Researcher: This site on a DsrE family protein from a Nitrospinota bacterium poses a mixed chemical problem: a binder faces greasy side chains, charged arginines and a strand edge whose backbone can form hydrogen bonds.

The target is: MAKKLGILLFNGPDSQDVHTAIGLAESALARGVEVDIFMMHKAVLNSAVPALEALADKGARITVCAHNADQLKAARSEKFHYGSQYDHANIVADSDRYLAFV

The starting minibinder is: SERRRRLLRRFIDAVIDSLLAGASDDEFFELVAREFRELHADDPGPPVLAIKLGDELRVVASSDEPVDEEFARSLFRNQ

Co-folded model of the target and the binder:
Amino acid sequence: MAKKLGILLFNGPDSQDVHTAIGLAESALARGVEVDIFMMHKAVLNSAVPALEALADKGARITVCAHNADQLKAARSEKFHYGSQYDHANIVADSDRYLAFV
Amino acid sequence: SERRRRLLRRFIDAVIDSLLAGASDDEFFELVAREFRELHADDPGPPVLAIKLGDELRVVASSDEPVDEEFARSLFRNQ
């Protein structure tokens, strides 16, 4: 079974966190590690960062809190999954390693 | 800067290499926390990193700002 890396993003686009997460995800995917990224709070605004859609194309699973995305009018992408804290809990439970950038 | 890019690669490698090597929880935390602190050593308000280790959540901060560990843990418990 492939290893899985789970990542939470909490901070919005003014933070470098999304770029750190992209670098992690690219390295993980290149080495056969599965990647789950959950975005909540202001991090849903990172949906406008083009490199995240590119990550999804490379096989990363990107899940966005639907409630926060509606509240903050975040850009929508057909390549992302829209979910809730239930989905986040599953990512935490299923990941071999889990990192939260808060 | 070239220094920041090098430190970012070190942090990324610490995470992915130790994950693939099957590092113990303590080995993973110590290496990743050290590299995270080095990456953000000069940042006035760096992000807080929380790392899940078994059923425990451990928090890393590398800044002059107080760590809000209870807030970080609340994100985990509210799942």
């Amino acid at each position: 079974m492939a290893k899985k890396l789970g990542i939470l993003l909490f901070n919005g686009p003014d933070s470098q966190d999304v770029h750190t997460a992209i670098g992690l995800a690219e390295s993980a995917l290149a080495r056969g590690v599965e990647v789950d990224i959950f975005m909540m709070h202001k991090a849903v605004l990172n949906s406008a960062v083009p490199a995240l859609e590119a990550l999804a194309d490379k096989g990363a699973r990107i899940t966005v809190c639907a409630h926060n995305a509606d509240q903050l009018k975040a850009a929508r992408s057909e390549k992302f999954h829209y979910g809730s804290q239930y989905d986040h809990a599953n990512i935490v439970a299923d990941s071999d390693r889990y990192l939260a950038f808060v | 800067s070239e220094r920041r890019r090098r430190l970012l690669r070190r942090f990324i490698d610490a995470v992915i290499d130790s994950l693939l090597a099957g590092a113990s929880d303590d080995e993973f935390f110590e290496l990743v926390a050290r590299e995270f602190r080095e990456l953000h050593a000069d940042d006035p308000g760096p992000p807080v990193l929380a790392i899940k280790l078994g059923d425990e959540l451990r928090v890393v901060a590398s800044s002059d700002e107080p760590v809000d560990e209870e807030f970080a843990r609340s994100l985990f418990r509210n799942q």

Modeller: Every structure and binding outcome here is a prediction drawn from modelled complexes of the two proteins, with nothing measured.

Researcher: What happens to the binder with L20F, D25Y, F28Y and L75F?

Modeller: The set is predicted to be very harmful, so the parent sequence, the best design so far, stays. On binder helix 2, Y25 gives up the salt bridge to target R97, and Y28 loses target L99. Its added hydroxyl may suit that greasy spot poorly, though no mutation is isolated. Binder F20 keeps the same partners, and F75 gains target L8, M40 and H88 without rescuing the design.

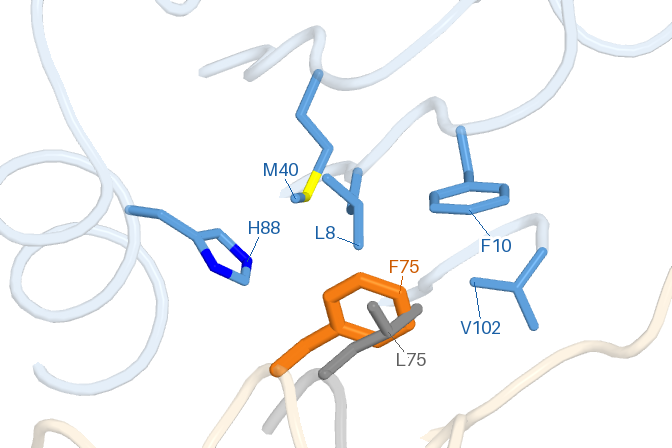
L75F beside target L8, F10, M40, H88 and V102, with the old side chain gray, the new one orange and target residues blue. These views use one predicted model apiece and draw its polar contacts as dashes; the discussion ignores those that don't recur across predictions.

Researcher: And L19I, I51M, F71D and L75F?

Modeller: Together they are predicted to be harmless but no improvement, so none is kept. Binder residue 19 trades target V33 for L5, and binder M51 still rests on target L99. Binder D71 lets go of target F10, which binder F75 still covers, perhaps cushioning the loss.

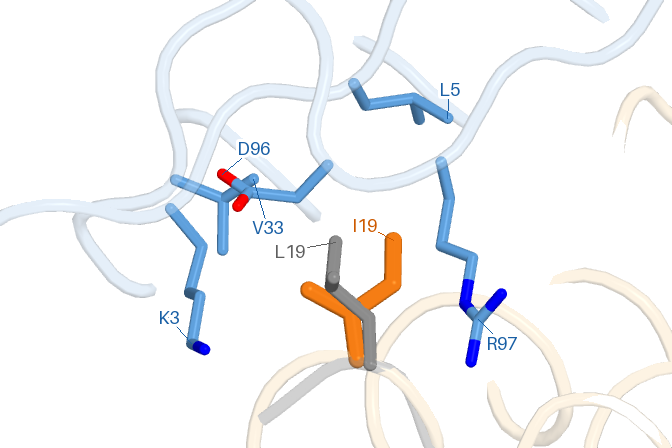
L19I among target K3, L5, V33, D96 and R97.

Researcher: What about I16V alone?

Modeller: It ranks about level, and the parent sequence stands. Though one carbon smaller, valine on binder helix 1 still reaches target A28 and R31. Binder F11 slips off target L24 at no evident cost.

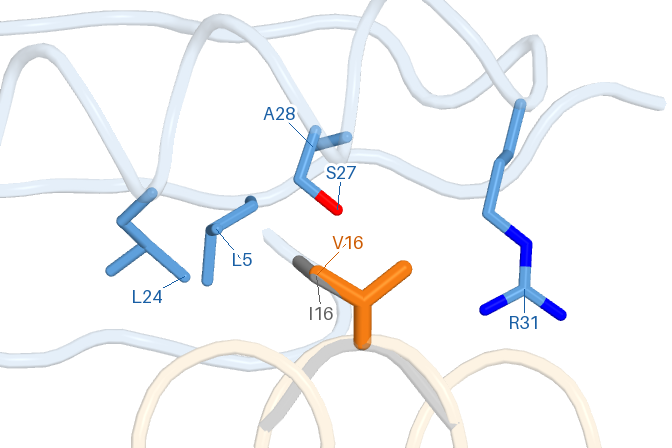
I16V near target L5, L24, S27, A28 and R31.

Researcher: How do L8Q, F11A, A50E and L75I fare?

Modeller: This step is computed to be unfavorable and is dropped. On binder helix 1, the F11 ring covers target T20, L24 and F101, while alanine holds none of them. That is a plausible cause, although the mutations come together. Binder Q8 hydrogen-bonds to target T20, binder E50 retains the backbone bond to target A100, and binder I75 keeps leucine's partners.

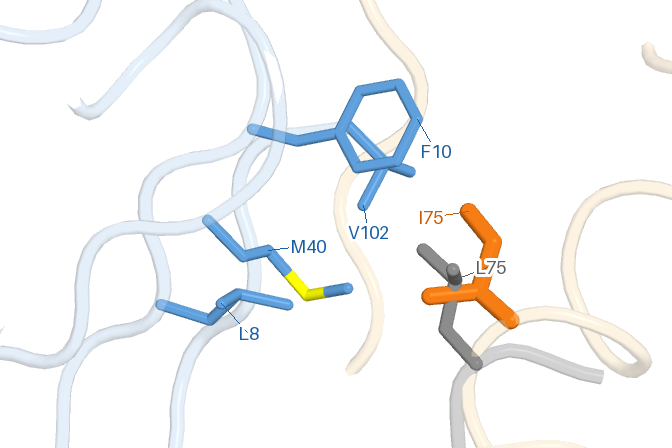
L75I with target L8, F10, M40 and V102.

Researcher: Suppose the mutations are L19M, A23P, V48A and L75I.

Modeller: The computed effect is neutral, leaving the parent sequence in place. Binder P23 and A48 preserve hydrogen bonds to target R97 and V102 respectively, presumably because these use the binder's backbone. Binder M19 exchanges target K3 for L5, and binder I75 exchanges target V102 for L8, so both stay in hydrophobic company.

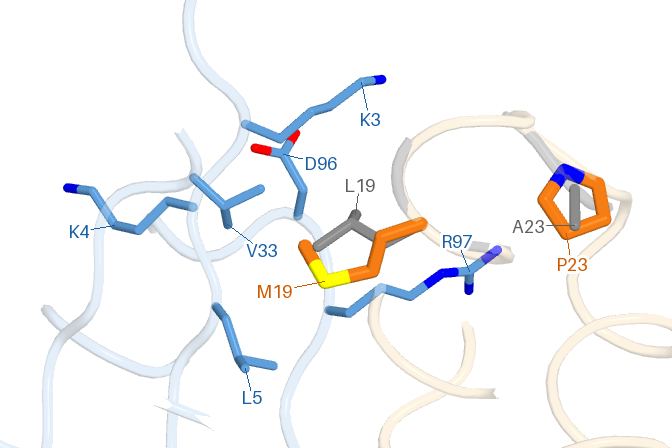
L19M and A23P beside target K3, K4, L5, V33, D96 and R97.

Researcher: What does L20G do?

Modeller: It is predicted to be harmless, though it is not carried forward. This helix 1 leucine lies against target R31 and V33, whereas glycine only grazes R31. Binder L19 also loses target V33, while binder I16 gains target S27. The packing around target V33 seems dispensable.

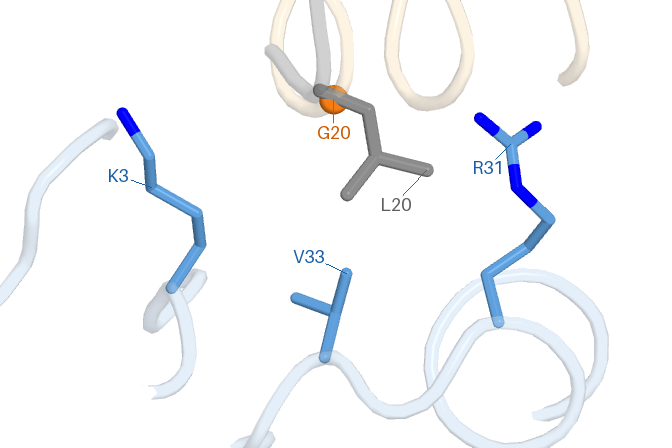
L20G near target K3, R31 and V33.

Researcher: What comes of I16V, L53V, E56V and A61L?

Modeller: The combination is predicted to be helpful and becomes the parent sequence. Binder V16 adds target S27 to its partners, but I16V alone is neutral, which points toward the other mutations or their combination. Binder V53, V56 and L61 lie on strands and make no lasting target contact, so the contacts don't explain the gain. Valine's preference for strands might contribute.

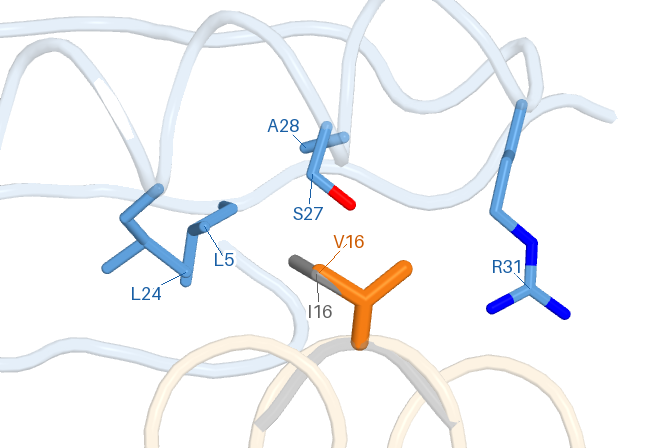
I16V amid target L5, L24, S27, A28 and R31.

Researcher: From there, what about F11H, F28Y, L49I and N78D?

Modeller: That design is far less likely to bind, by the model, and is discarded. No reliable pose emerges, so its contacts can't be read. In the parent sequence, binder F11 covers target T20 and F101, and binder F28 covers target R97 and L99. Making both rings more polar may be costly, but the other mutations could share the blame.

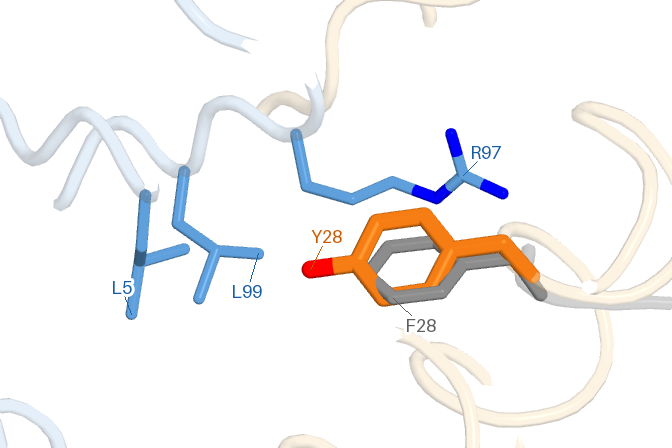
F28Y with target L5, R97 and L99.

Researcher: And G54A?

Modeller: It ranks lower, so glycine stays. Neither residue in this binder loop holds on to the target, yet the pose shifts. Binder K52 loses its contacts with target V92 and its backbone pairing with target Y98. Glycine can adopt backbone angles that strain alanine, and the loop may need them.

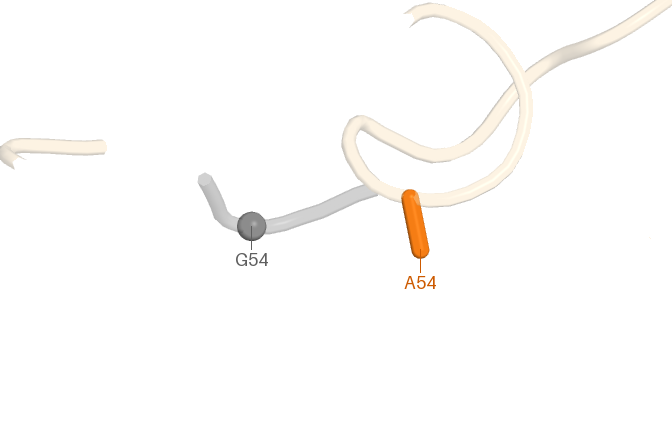
G54A, with the old binder laid onto the new pose and no target residue close enough to draw.

Researcher: How about D25T, V48W, K52V and F76L?

Modeller: This variant is predicted to bind worse and is set aside. Binder T25 loses the salt bridge to target R97. On binder strand 1, V52 keeps its pairing with target Y98 but loses target V92, while W48 retains target V102. Binder L76 only brushes the target. The cost can't be assigned to any one mutation.

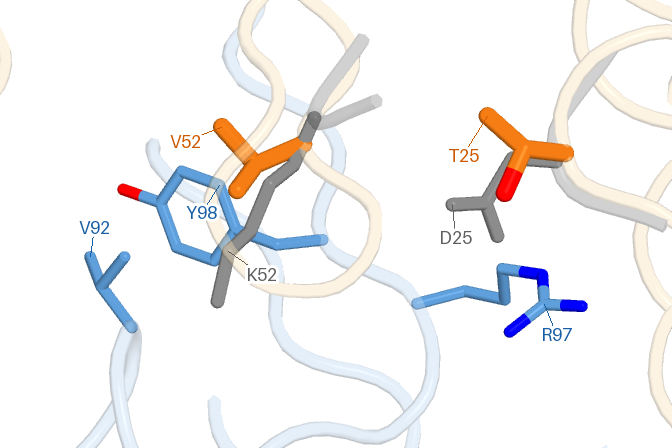
K52V and D25T beside target V92, R97 and Y98.

Researcher: What does D25E do by itself?

Modeller: It is predicted to be harmless, with no gain, so aspartate remains. The longer glutamate keeps the charge but hardly meets target R97, and binder K52 loses its hydrogen bond to the backbone of target V92. Neither that bond nor the salt bridge looks essential, so their loss alone probably doesn't explain the previous step.

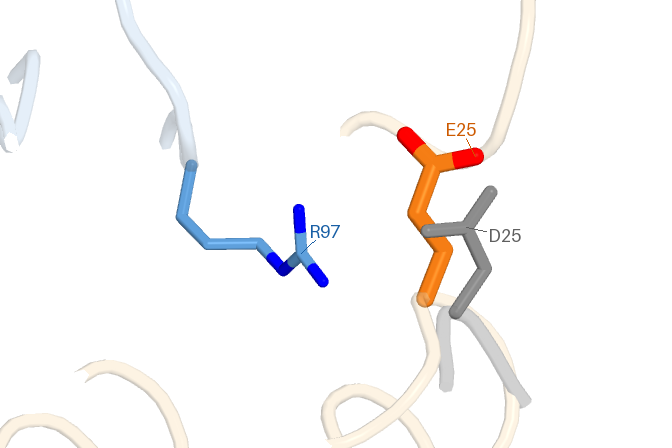
D25E next to target R97.

Researcher: And R58V?

Modeller: This mutation is computed to be favorable and joins the parent sequence. Arginine on binder strand 2 has no stable target partner, whereas valine sits against target Y98. The pose shifts: binder V53 and V56 reach target V92, with V56 also meeting target A93. Binder strand 1 releases target F101 and V102, and strand 2 now pairs with the target's edge. Replacing a long, charged side chain with a compact hydrophobic one plausibly lets this strand settle there.

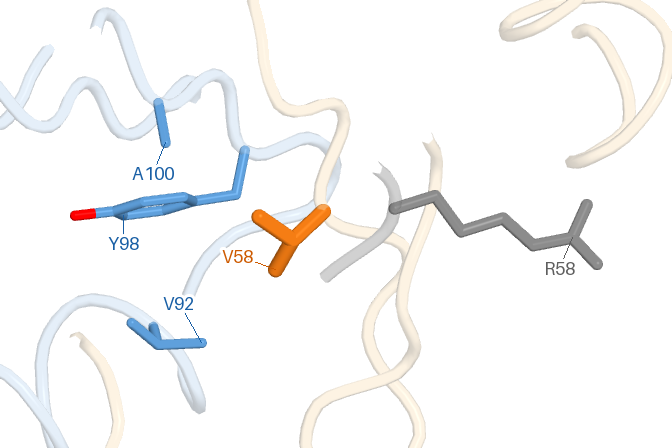
R58V near target V92, Y98 and A100, with the old binder laid onto the new pose.

Researcher: What follows from L8P, L19V, L61Y and L75R?

Modeller: The design ranks far lower, and the parent sequence is unchanged. In a shifted pose, binder Y61 loses leucine's packing on target L99 and F101 and its backbone bonds to target A100 and V102. Binder R75 leaves the greasy patch of target L8, F10 and M40, where a charge is probably unwelcome. Proline may also distort binder helix 1, while binder V19 keeps its partners. These effects can't be separated.

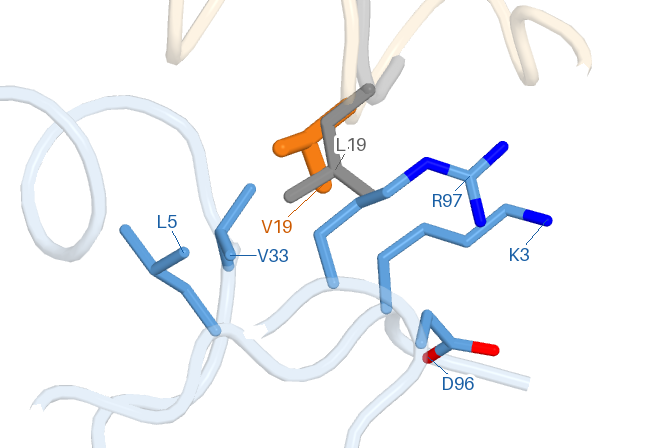
L19V among target K3, L5, V33, D96 and R97.

Researcher: What about F76M?

Modeller: It is about as likely to bind, by the model, and isn't adopted. On binder helix 3, phenylalanine touches target H88, V92 and Y98, while methionine keeps only Y98. The ring's wider reach appears unnecessary.

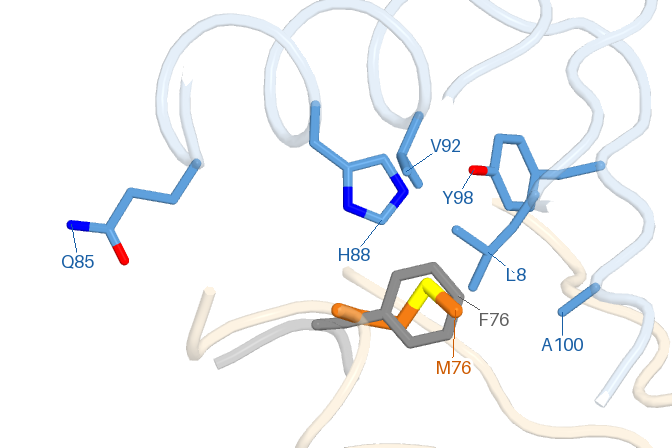
F76M with target L8, Q85, H88, V92, Y98 and A100.

Researcher: And S62V?

Modeller: It is predicted to be harmful, so serine stays. In the loop after binder strand 2, serine hydrogen-bonds to the backbone of target V102. Valine has no hydroxyl and loses that contact. The pose shifts, with binder V48 returning to target V102 and binder V53 and V56 leaving target V92. The serine may help hold strand 2 in register.

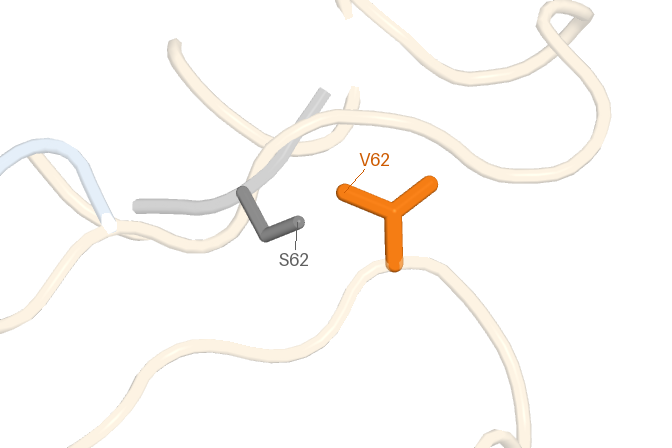
S62V, with the old binder laid onto the new pose and no target residue near enough to show.

Researcher: What does E2R do?

Modeller: The ranking is essentially unchanged, and so is the parent sequence. Neither side chain at this end of binder helix 1 engages the target, which probably explains why reversing the charge matters little.

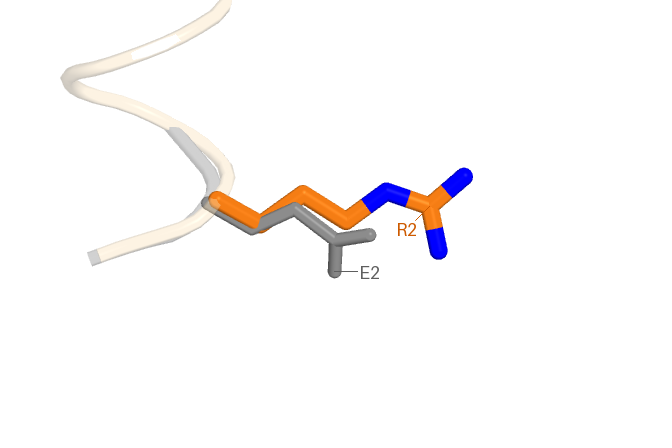
E2R, with no target residue close enough to draw.

Researcher: Which design is best overall, and what does this target want?

Modeller: The best carries I16V, L53V, E56V, R58V and A61L. It is predicted to bind far better than the start, with a confidently modelled interface.

Its sequence is: SERRRRLLRRFIDAVVDSLLAGASDDEFFELVAREFRELHADDPGPPVLAIKVGDVLVVVLSSDEPVDEEFARSLFRNQ

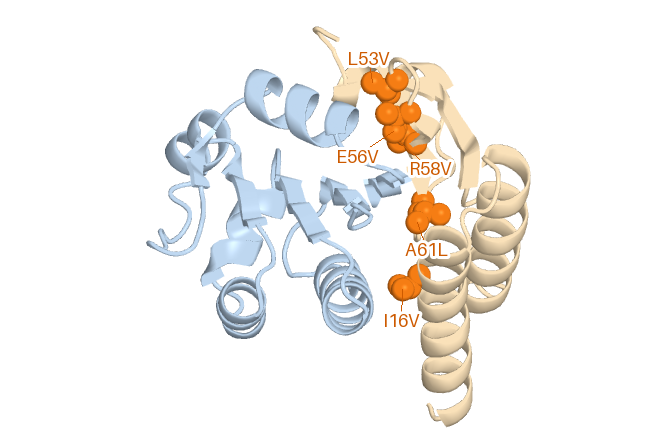
The whole final complex, target pale blue and binder pale orange, with side chains that differ from the start as orange spheres.

Modeller: The predictions favor a hydrophobic binder strand along the target's edge, with binder V59 and L61 supplying backbone bonds to target Y98, A100 and V102. Compact valines at binder 53, 56 and 58 cover target V92, A93 and Y98, although only R58V is isolated as a gain. Glycine at binder 54 and serine at 62 appear to support the pose.

Around that strand, they favor nonpolar rings at binder 11 and 28, against target F101 and L99 respectively, aliphatic side chains at binder 12, 15, 16 and 19, and a hydrophobic residue at binder 75 for the patch around target F10. Binder positions 2, 20 and 76 tolerate their single mutations, as does 25 with glutamate.

They disfavor alanine at binder 54 and valine at 62. With less certainty, because these mutations come in groups, they also argue against removing the ring at binder 11, adding polarity at 11, 28 or 61, and placing a charge at 75 or proline at 8.